The target is a UPF0033 domain-containing protein from Piscirickettsiaceae, and the sequence used here may be just one domain of it. The binding site is mostly helical, a hydrophobic patch with charged residues around its rim.

Target sequence: MKSEPDVLDVSGLPCPMPLVKLKKYLSQNPEASTVTLIATDKGALKDIPAFCQVYGLSCELVSQEEKITFLIASKN

Starting minibinder, 85 residues: SNARKRRLIARIYELMREPRALLKEIKHSPEARERLHTKALAVVLKALMIIPEDDDVSGVDEAELEEVVRELERIRREAREEVAQ

Predicted complex (target, then binder):
Amino acid sequence: MKSEPDVLDVSGLPCPMPLVKLKKYLSQNPEASTVTLIATDKGALKDIPAFCQVYGLSCELVSQEEKITFLIASKN
Amino acid sequence: SNARKRRLIARIYELMREPRALLKEIKHSPEARERLHTKALAVVLKALMIIPEDDDVSGVDEAELEEVVRELERIRREAREEVAQ
């Protein structure tokens, strides 16, 4: 059933470390359906969608006010 | 050997982190900065697909790791040339 939202906070980390952390998270959580990624490096605006495209994940940019937030989900 | 594969993987992680600072120093051409970011991103994504997240490197192709190192080193050289302009 629904669990607590998983948040992967990579704020303060420069490109490409958000990608490294996301890859590790997904490897360690293969059954996770969604994860919220929070970043501060503007490179994430390009990096995270590109990662999701290659890995077959859906990617929604939720906010980019102070921090950049993506909702990343496995596709069914 | 597995020891060499592990050294190459460590080198790849080191090289992946280095270009961020160099790309920020490319001030004369946003186009060059974007082009090099795109090239680096492609190589980083390739590296992440081949590097295992556990300690088992036995299935890893050493030649692919060597190629990733060479690609990242080439991008670093190109970025340094752009900074010098």
């Amino acid at each position: 059933m629904k669990s607590e939202p998983d948040v992967l906070d990579v704020s303060g980390l420069p490109c490409p470390m958000p990608l490294v952390k996301l890859k590790k998270y997904l490897s360690q959580n293969p059954e996770a359906s969604t994860v919220t990624l929070i970043a501060t490096d503007k490179g994430a605006l390009k990096d995270i969608p590109a990662f999701c495209q290659v890995y077959g994940l859906s990617c929604e940019l939720v906010s980019q006010e102070e921090k950049i937030t993506f909702l990343i989900a496995s596709k069914n | 050997s597995n020891a060499r594969k592990r050294r190459l993987i460590a080198r790849i992680y080191e090289l992946m982190r280095e270009p961020r600072a160099l790309l920020k120093e490319i001030k004369h051409s946003p186009e060059a900065r974007e082009r090099l970011h795109t090239k680096a991103l492609a190589v980083v994504l390739k590296a992440l697909m081949i590097i295992p997240e556990d300690d088992d490197v036995s299935g890893v192709d050493e030649a692919e790791l060597e190629e990733v190192v060479r690609e990242l080193e080439r991008i670093r050289r190109e970025a340094r040339e752009e900074v010098a302009q």

The binder's second helix lays Leu41, Val44, Leu45, Leu48 and Met49 across the patch, while its Glu34, His37 and Thr38 make polar contacts with target Lys46 and Asp47. Its first helix covers the stretch around target Pro14 and Met17. All structures and binding outcomes here are computer predictions, not measurements.

## Trial 1: positions 20 and 41

With alanine in place of Arg20 and histidine in place of Leu41, the interface is predicted to become much weaker. Binder Arg20 normally rests on target Pro14 and Cys15 and pairs with Asp41, while binder Leu41 sits against target Lys46, Asp47 and Ala50. The variant cannot be placed reliably, perhaps because it both removes a salt bridge and puts a polar ring at a packing position.

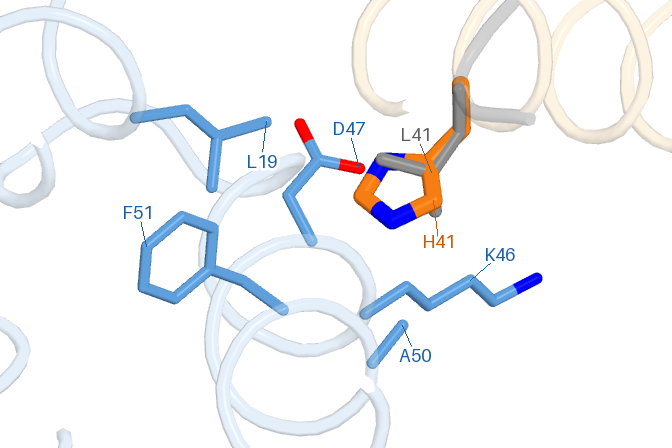
Histidine in place of Leu41, with the old side chain gray, the new one orange, and target residues including Lys46, Asp47 and Ala50 blue. Dashes in these pictures mark polar contacts in a single prediction; the discussion ignores those that don't recur across predictions.

## Trial 2: positions 44 and 45

After putting tyrosine in place of Val44 and phenylalanine in place of Leu45, the computed affinity is far lower. The valine lies against target Pro16 and the leucine against target Ala50 and Phe51. No dependable complex emerges with the aromatics, suggesting too little room for both rings.

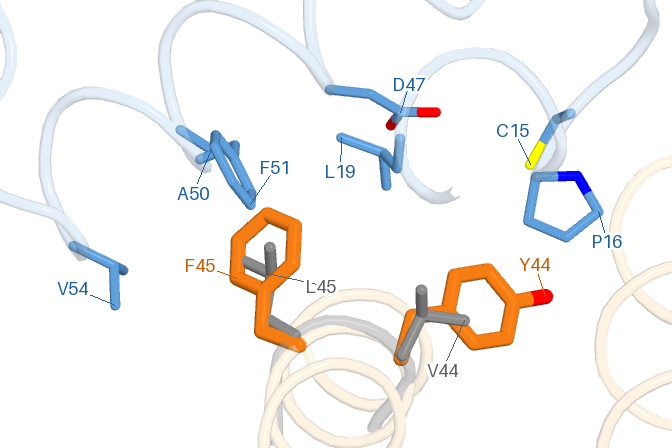
Tyrosine in place of Val44 and phenylalanine in place of Leu45, near target Pro16, Ala50 and Phe51.

## Trial 3: positions 41 and 49

With lysine in place of both Leu41 and Met49, the modelled binder falls far short of the starting design. Leu41's packing and Met49's contact with target Tyr55 give way to an uncertain binding mode. Burying a charge is costly, though either lysine could be responsible.

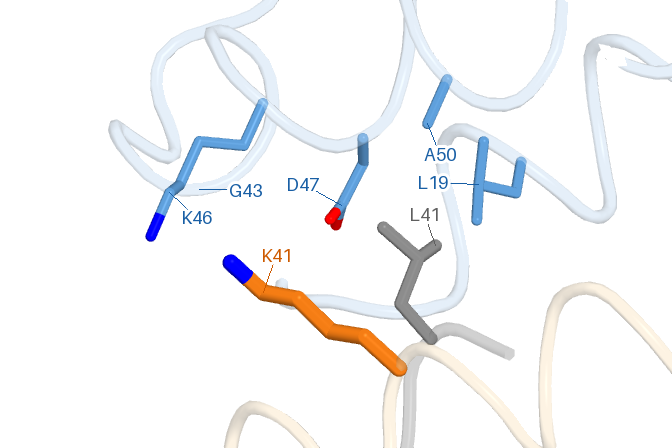
Lysine in place of Leu41, beside target Lys46, Asp47 and Ala50.

## Trial 4: positions 20 and 41

Given leucine in place of Arg20 and tyrosine in place of Leu41, binding is expected to be greatly diminished. The binder finds no convincing orientation. Leucine cannot reproduce the salt bridge to target Asp41, and tyrosine may be too bulky for the space beside target Asp47 and Ala50.

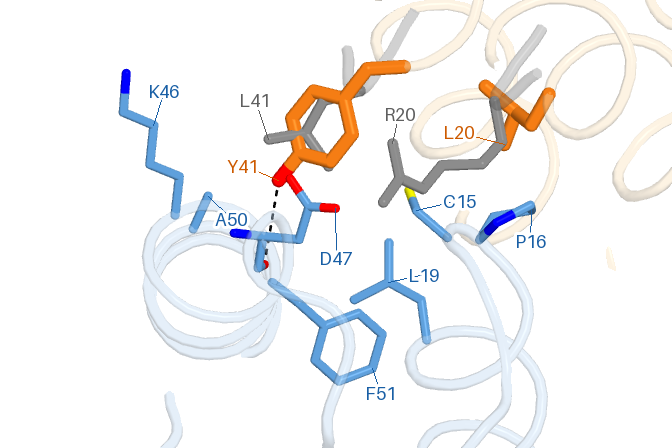
Leucine in place of Arg20 and tyrosine in place of Leu41, with target Cys15, Pro16, Asp47 and Ala50.

## Trial 5: positions 34 and 48

Glutamine in place of Glu34 and valine in place of Leu48 make the predicted interface much weaker. Glutamine gives up the salt bridge to target Lys46 and only grazes it. Binder Leu48 spans target Leu19, Val20 and Lys23, with a backbone hydrogen bond to that lysine, whereas valine retains only packing against the lysine.

The binder's His37 and Thr38 also lose their hydrogen bonds, and its Arg20 switches from target Asp41 to Asp47, as though the whole binder has shifted.

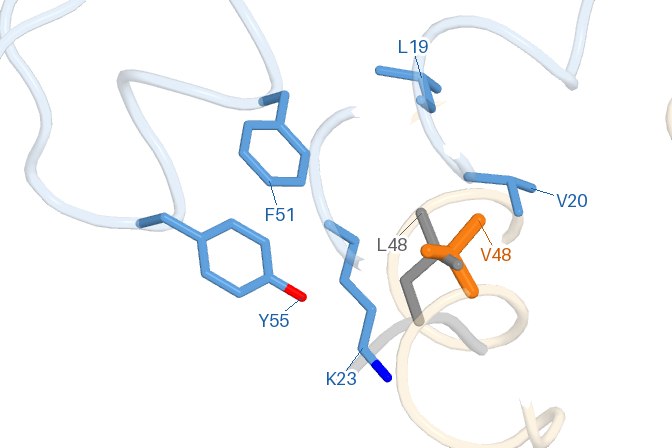
Valine in place of Leu48, facing target Leu19, Val20 and Lys23.

## Trial 6: positions 44 and 48

After introducing tryptophan in place of Val44 and tyrosine in place of Leu48, the predicted affinity is much lower. The original pair fits against target Pro16, Leu19, Val20 and Lys23, but the variant has no trustworthy placement. Large rings on this face probably hold the helix off the target.

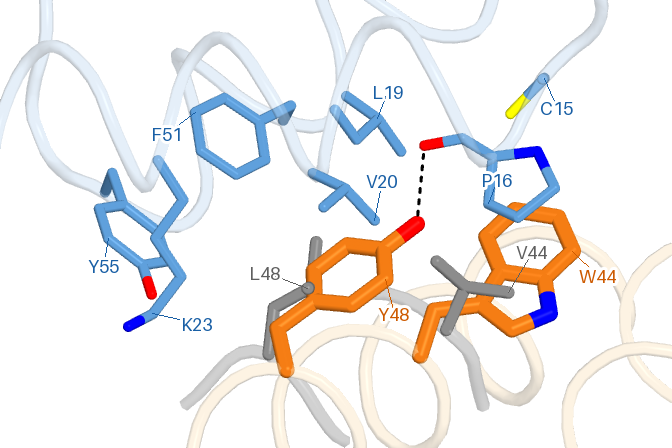
Tryptophan in place of Val44 and tyrosine in place of Leu48, near target Pro16, Leu19, Val20 and Lys23.

## Trial 7: positions 37 and 41

With asparagine in place of His37 and lysine in place of Leu41, the binder is predicted to underperform the starting design badly. Its position is unresolved, so the explanation is inference: asparagine may not reach target Asp47, the histidine's hydrogen-bond partner, and lysine brings positive charge to where leucine touches target Lys46.

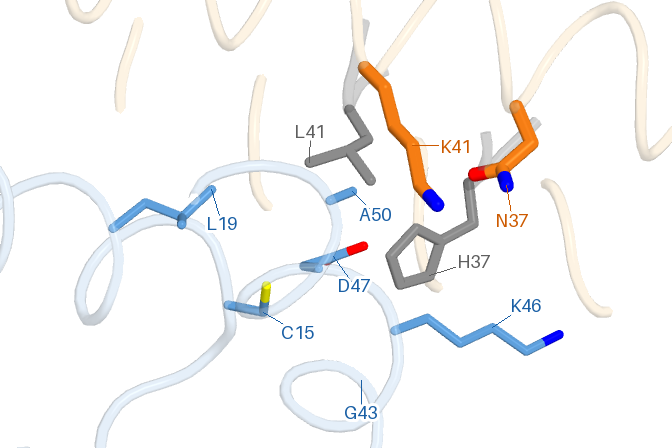
Asparagine in place of His37 and lysine in place of Leu41, with target Lys46, Asp47 and Ala50.

## Trial 8: positions 38 and 45

Given asparagine in place of Thr38 and valine in place of Leu45, expected binding is diminished, though less severely than in the earlier trials. Asparagine preserves the hydrogen bond to target Lys46, but valine trades target Ala50 and Phe51 for Val54. Binder Leu48 also stops packing against target Lys23. A new backbone hydrogen bond between binder Met49 and target Tyr55 apparently cannot offset the lost packing.

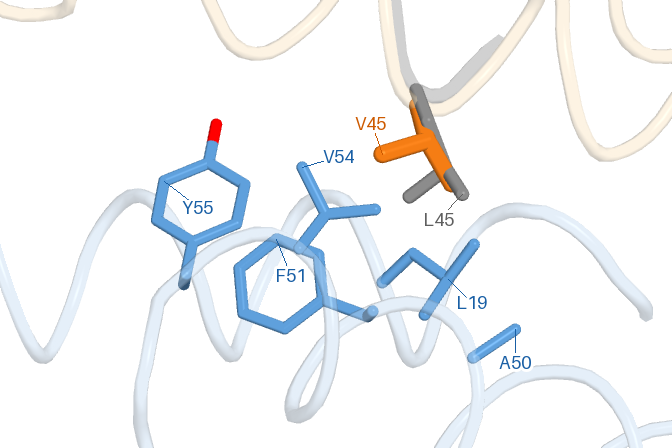
Valine in place of Leu45, beside target Ala50, Phe51 and Val54.

## Trial 9: positions 17 and 49

With methionine in place of Arg17 and lysine in place of Met49, the interface is predicted to become stronger. The arginine touches only target Met17, while its replacement also reaches target Pro16. Binder Lys49 keeps the contact with target Tyr55 and adds Val54.

Methionine plausibly suits its nonpolar neighbours, and lysine may lay its carbon chain on the target with its charge in water. Neither mutation is tested alone, but tolerance of Lys49 points to Lys41 as the likelier problem in trial 3. Both mutations carry forward in the best design so far.

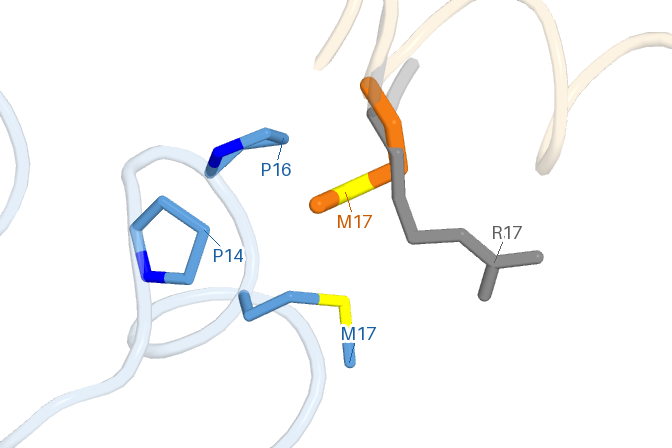
Methionine in place of binder Arg17, with target Pro14, Pro16 and Met17.

## Trial 10: positions 34 and 48

After putting arginine in place of Glu34 and glutamate in place of Leu48, the computed affinity drops sharply. There is no reliable complex to inspect. Arginine likely turns attraction to target Lys46 into repulsion, and glutamate puts a charge where leucine covers target Leu19 and Val20.

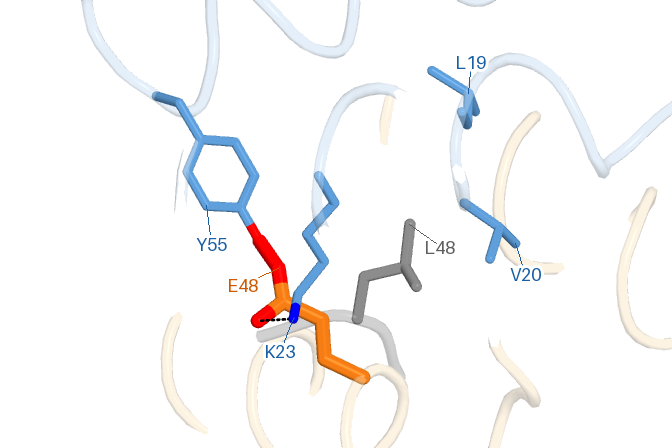
Glutamate in place of Leu48, near target Leu19, Val20 and Lys23.

## Trial 11: positions 48 and 49

With tyrosine in place of both Leu48 and Lys49, the modelled binder trails the best design so far by a wide margin. The outgoing residues cover target Leu19, Val20, Lys23, Val54 and Tyr55. The tyrosines yield no well-defined arrangement, possibly because adjacent rings crowd this surface.

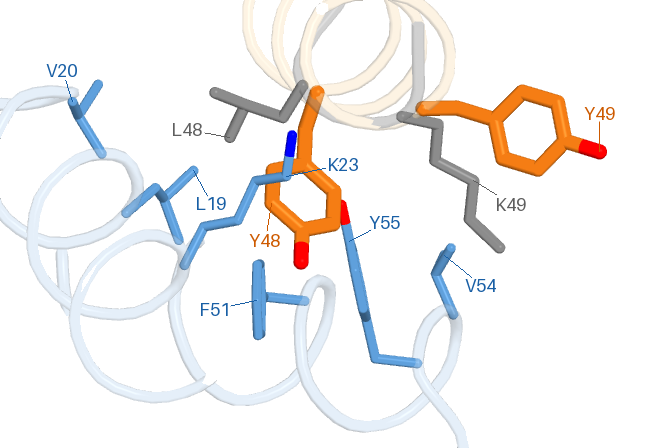
Tyrosine in place of Leu48 and Lys49, overlaid on the earlier design's pose, with target Leu19, Lys23, Val54 and Tyr55.

## Trial 12: positions 16 and 48

Given leucine in place of Met16 and valine in place of Leu48, binding is expected to be much poorer. Binder Leu16 settles against target Pro16, which the methionine only brushes. Valine touches target Leu19, Lys23 and Phe51 but loses Val20 and the backbone hydrogen bond.

The two chains' Met17 residues also part, binder His37 loses its bond to target Asp47, and binder Val44 leaves target Pro16. The local gains seem to cost the wider fit.

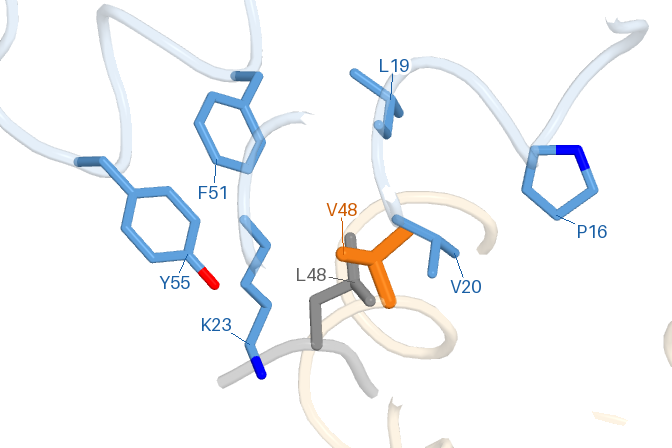
Valine in place of Leu48, with target Leu19, Val20, Lys23 and Phe51.

## Trial 13: positions 17 and 48

Tyrosine in place of Met17 and valine in place of Leu48 leave the predicted interface far weaker. Tyrosine contacts target Pro14 instead of Pro16 and Met17, and valine holds only target Lys23, backbone hydrogen bond included. Binder Val44 and Lys49 lose their packing too. Every Val48 variant misses target Val20, suggesting that leucine's reach matters, although each carries a second mutation.

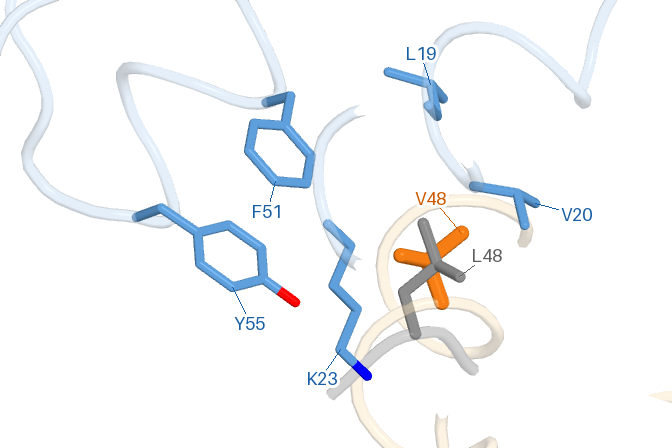
Valine in place of Leu48, opposite target Leu19, Val20 and Lys23.

## Trial 14: positions 19 and 20

After introducing isoleucine in place of Pro19 and tyrosine in place of Arg20, the predicted affinity is much higher. In the preceding design, Arg20 simply leans on target Cys15. Tyrosine covers target Cys15, Pro16 and Asp47 and hydrogen-bonds to the aspartate, so a ring with a polar tip seems well suited here. The gain comes despite binder Met17 and Val44 leaving target Pro16, and binder Leu48 losing its packing against target Lys23.

Neither residue at binder position 19 makes a lasting target contact. Removing proline may steady the first helix, but the two effects cannot be separated. Both mutations join the best design so far.

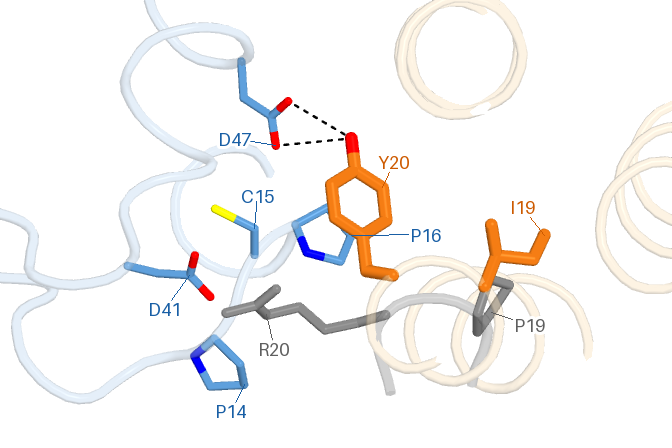
Isoleucine in place of Pro19 and tyrosine in place of Arg20, with target Cys15, Pro16 and Asp47.

## Trial 15: positions 16 and 17

With lysine in place of Met16 and arginine in place of Met17, the binder is predicted to fall far behind the best design so far. The methionines rest on target Pro16 and Met17, respectively, and without them the docking becomes uncertain. The starting design accommodates Arg17, so the trouble may be Lys16 or the pairing of charges against a nonpolar surface.

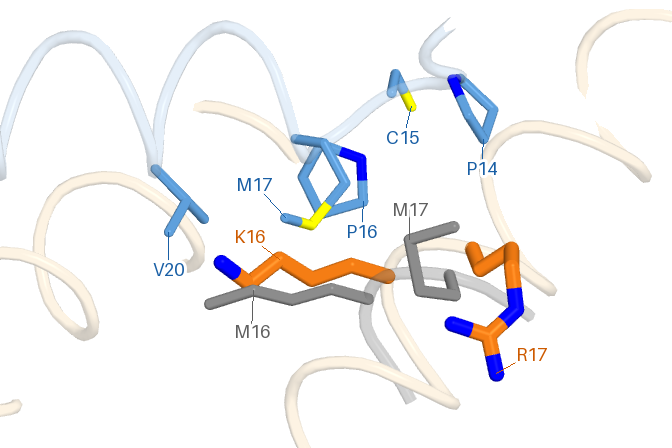
Lysine in place of binder Met16 and arginine in place of binder Met17, near target Pro16, Met17 and Val20.

## Trial 16: positions 45 and 53

Given lysine in place of both Leu45 and Glu53, expected binding is greatly diminished. Binder Lys45 abandons target Ala50 and Phe51 for Val54. Glu53, in a binder loop, touches target Lys23, Lys24 and Ser27 and forms a salt bridge with Lys23, whereas its replacement keeps only Ser27. Lost hydrophobic contact and charge repulsion probably outweigh binder Leu48's renewed packing against target Lys23.

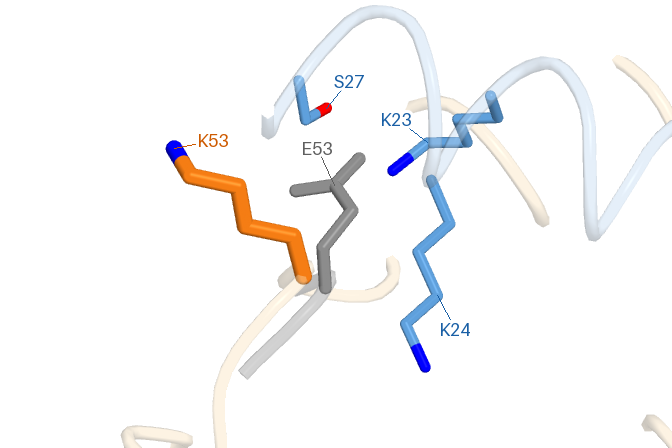
Lysine in place of Glu53, beside target Lys23, Lys24 and Ser27.

## What this target wants

The best design overall comes from trial 14. It carries Met17, Ile19, Tyr20 and Lys49, has a confidently modelled interface, and is predicted to bind far better than the start.

Final sequence: SNARKRRLIARIYELMMEIYALLKEIKHSPEARERLHTKALAVVLKALKIIPEDDDVSGVDEAELEEVVRELERIRREAREEVAQ

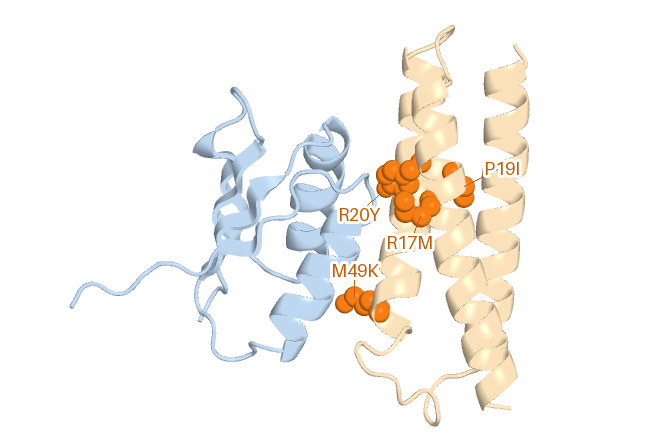
The final complex, with the target pale blue, the binder pale orange, and side chains that differ from the start as orange spheres.

The predictions favor a core of binder leucines: Leu41 against target Lys46, Asp47 and Ala50, Leu45 against target Ala50 and Phe51, and Leu48 against target Leu19 and Val20. On the binder's first helix they favor uncharged packing, with Tyr13, Met16 and Met17 on target Val20, Pro16 and Met17, respectively. Binder Tyr20, accompanied by Ile19, covers the target loop and bonds to target Asp47.

At the rim they favor complementary polar groups. Binder Glu34, Glu53 and Lys24 pair with target Lys46, Lys23 and Asp41, respectively, and binder His37 and Thr38 hydrogen-bond to target Asp47 and Lys46. Lysine is accommodated at binder position 49, beside target Tyr55.

Because the mutations all come in pairs, individual preferences remain inferences. Even so, the predictions argue against shortening or charging the core leucines, putting rings at binder positions 41, 44, 45 or 48, making positions 16 and 17 both positive, or removing the acids that face the target's lysines.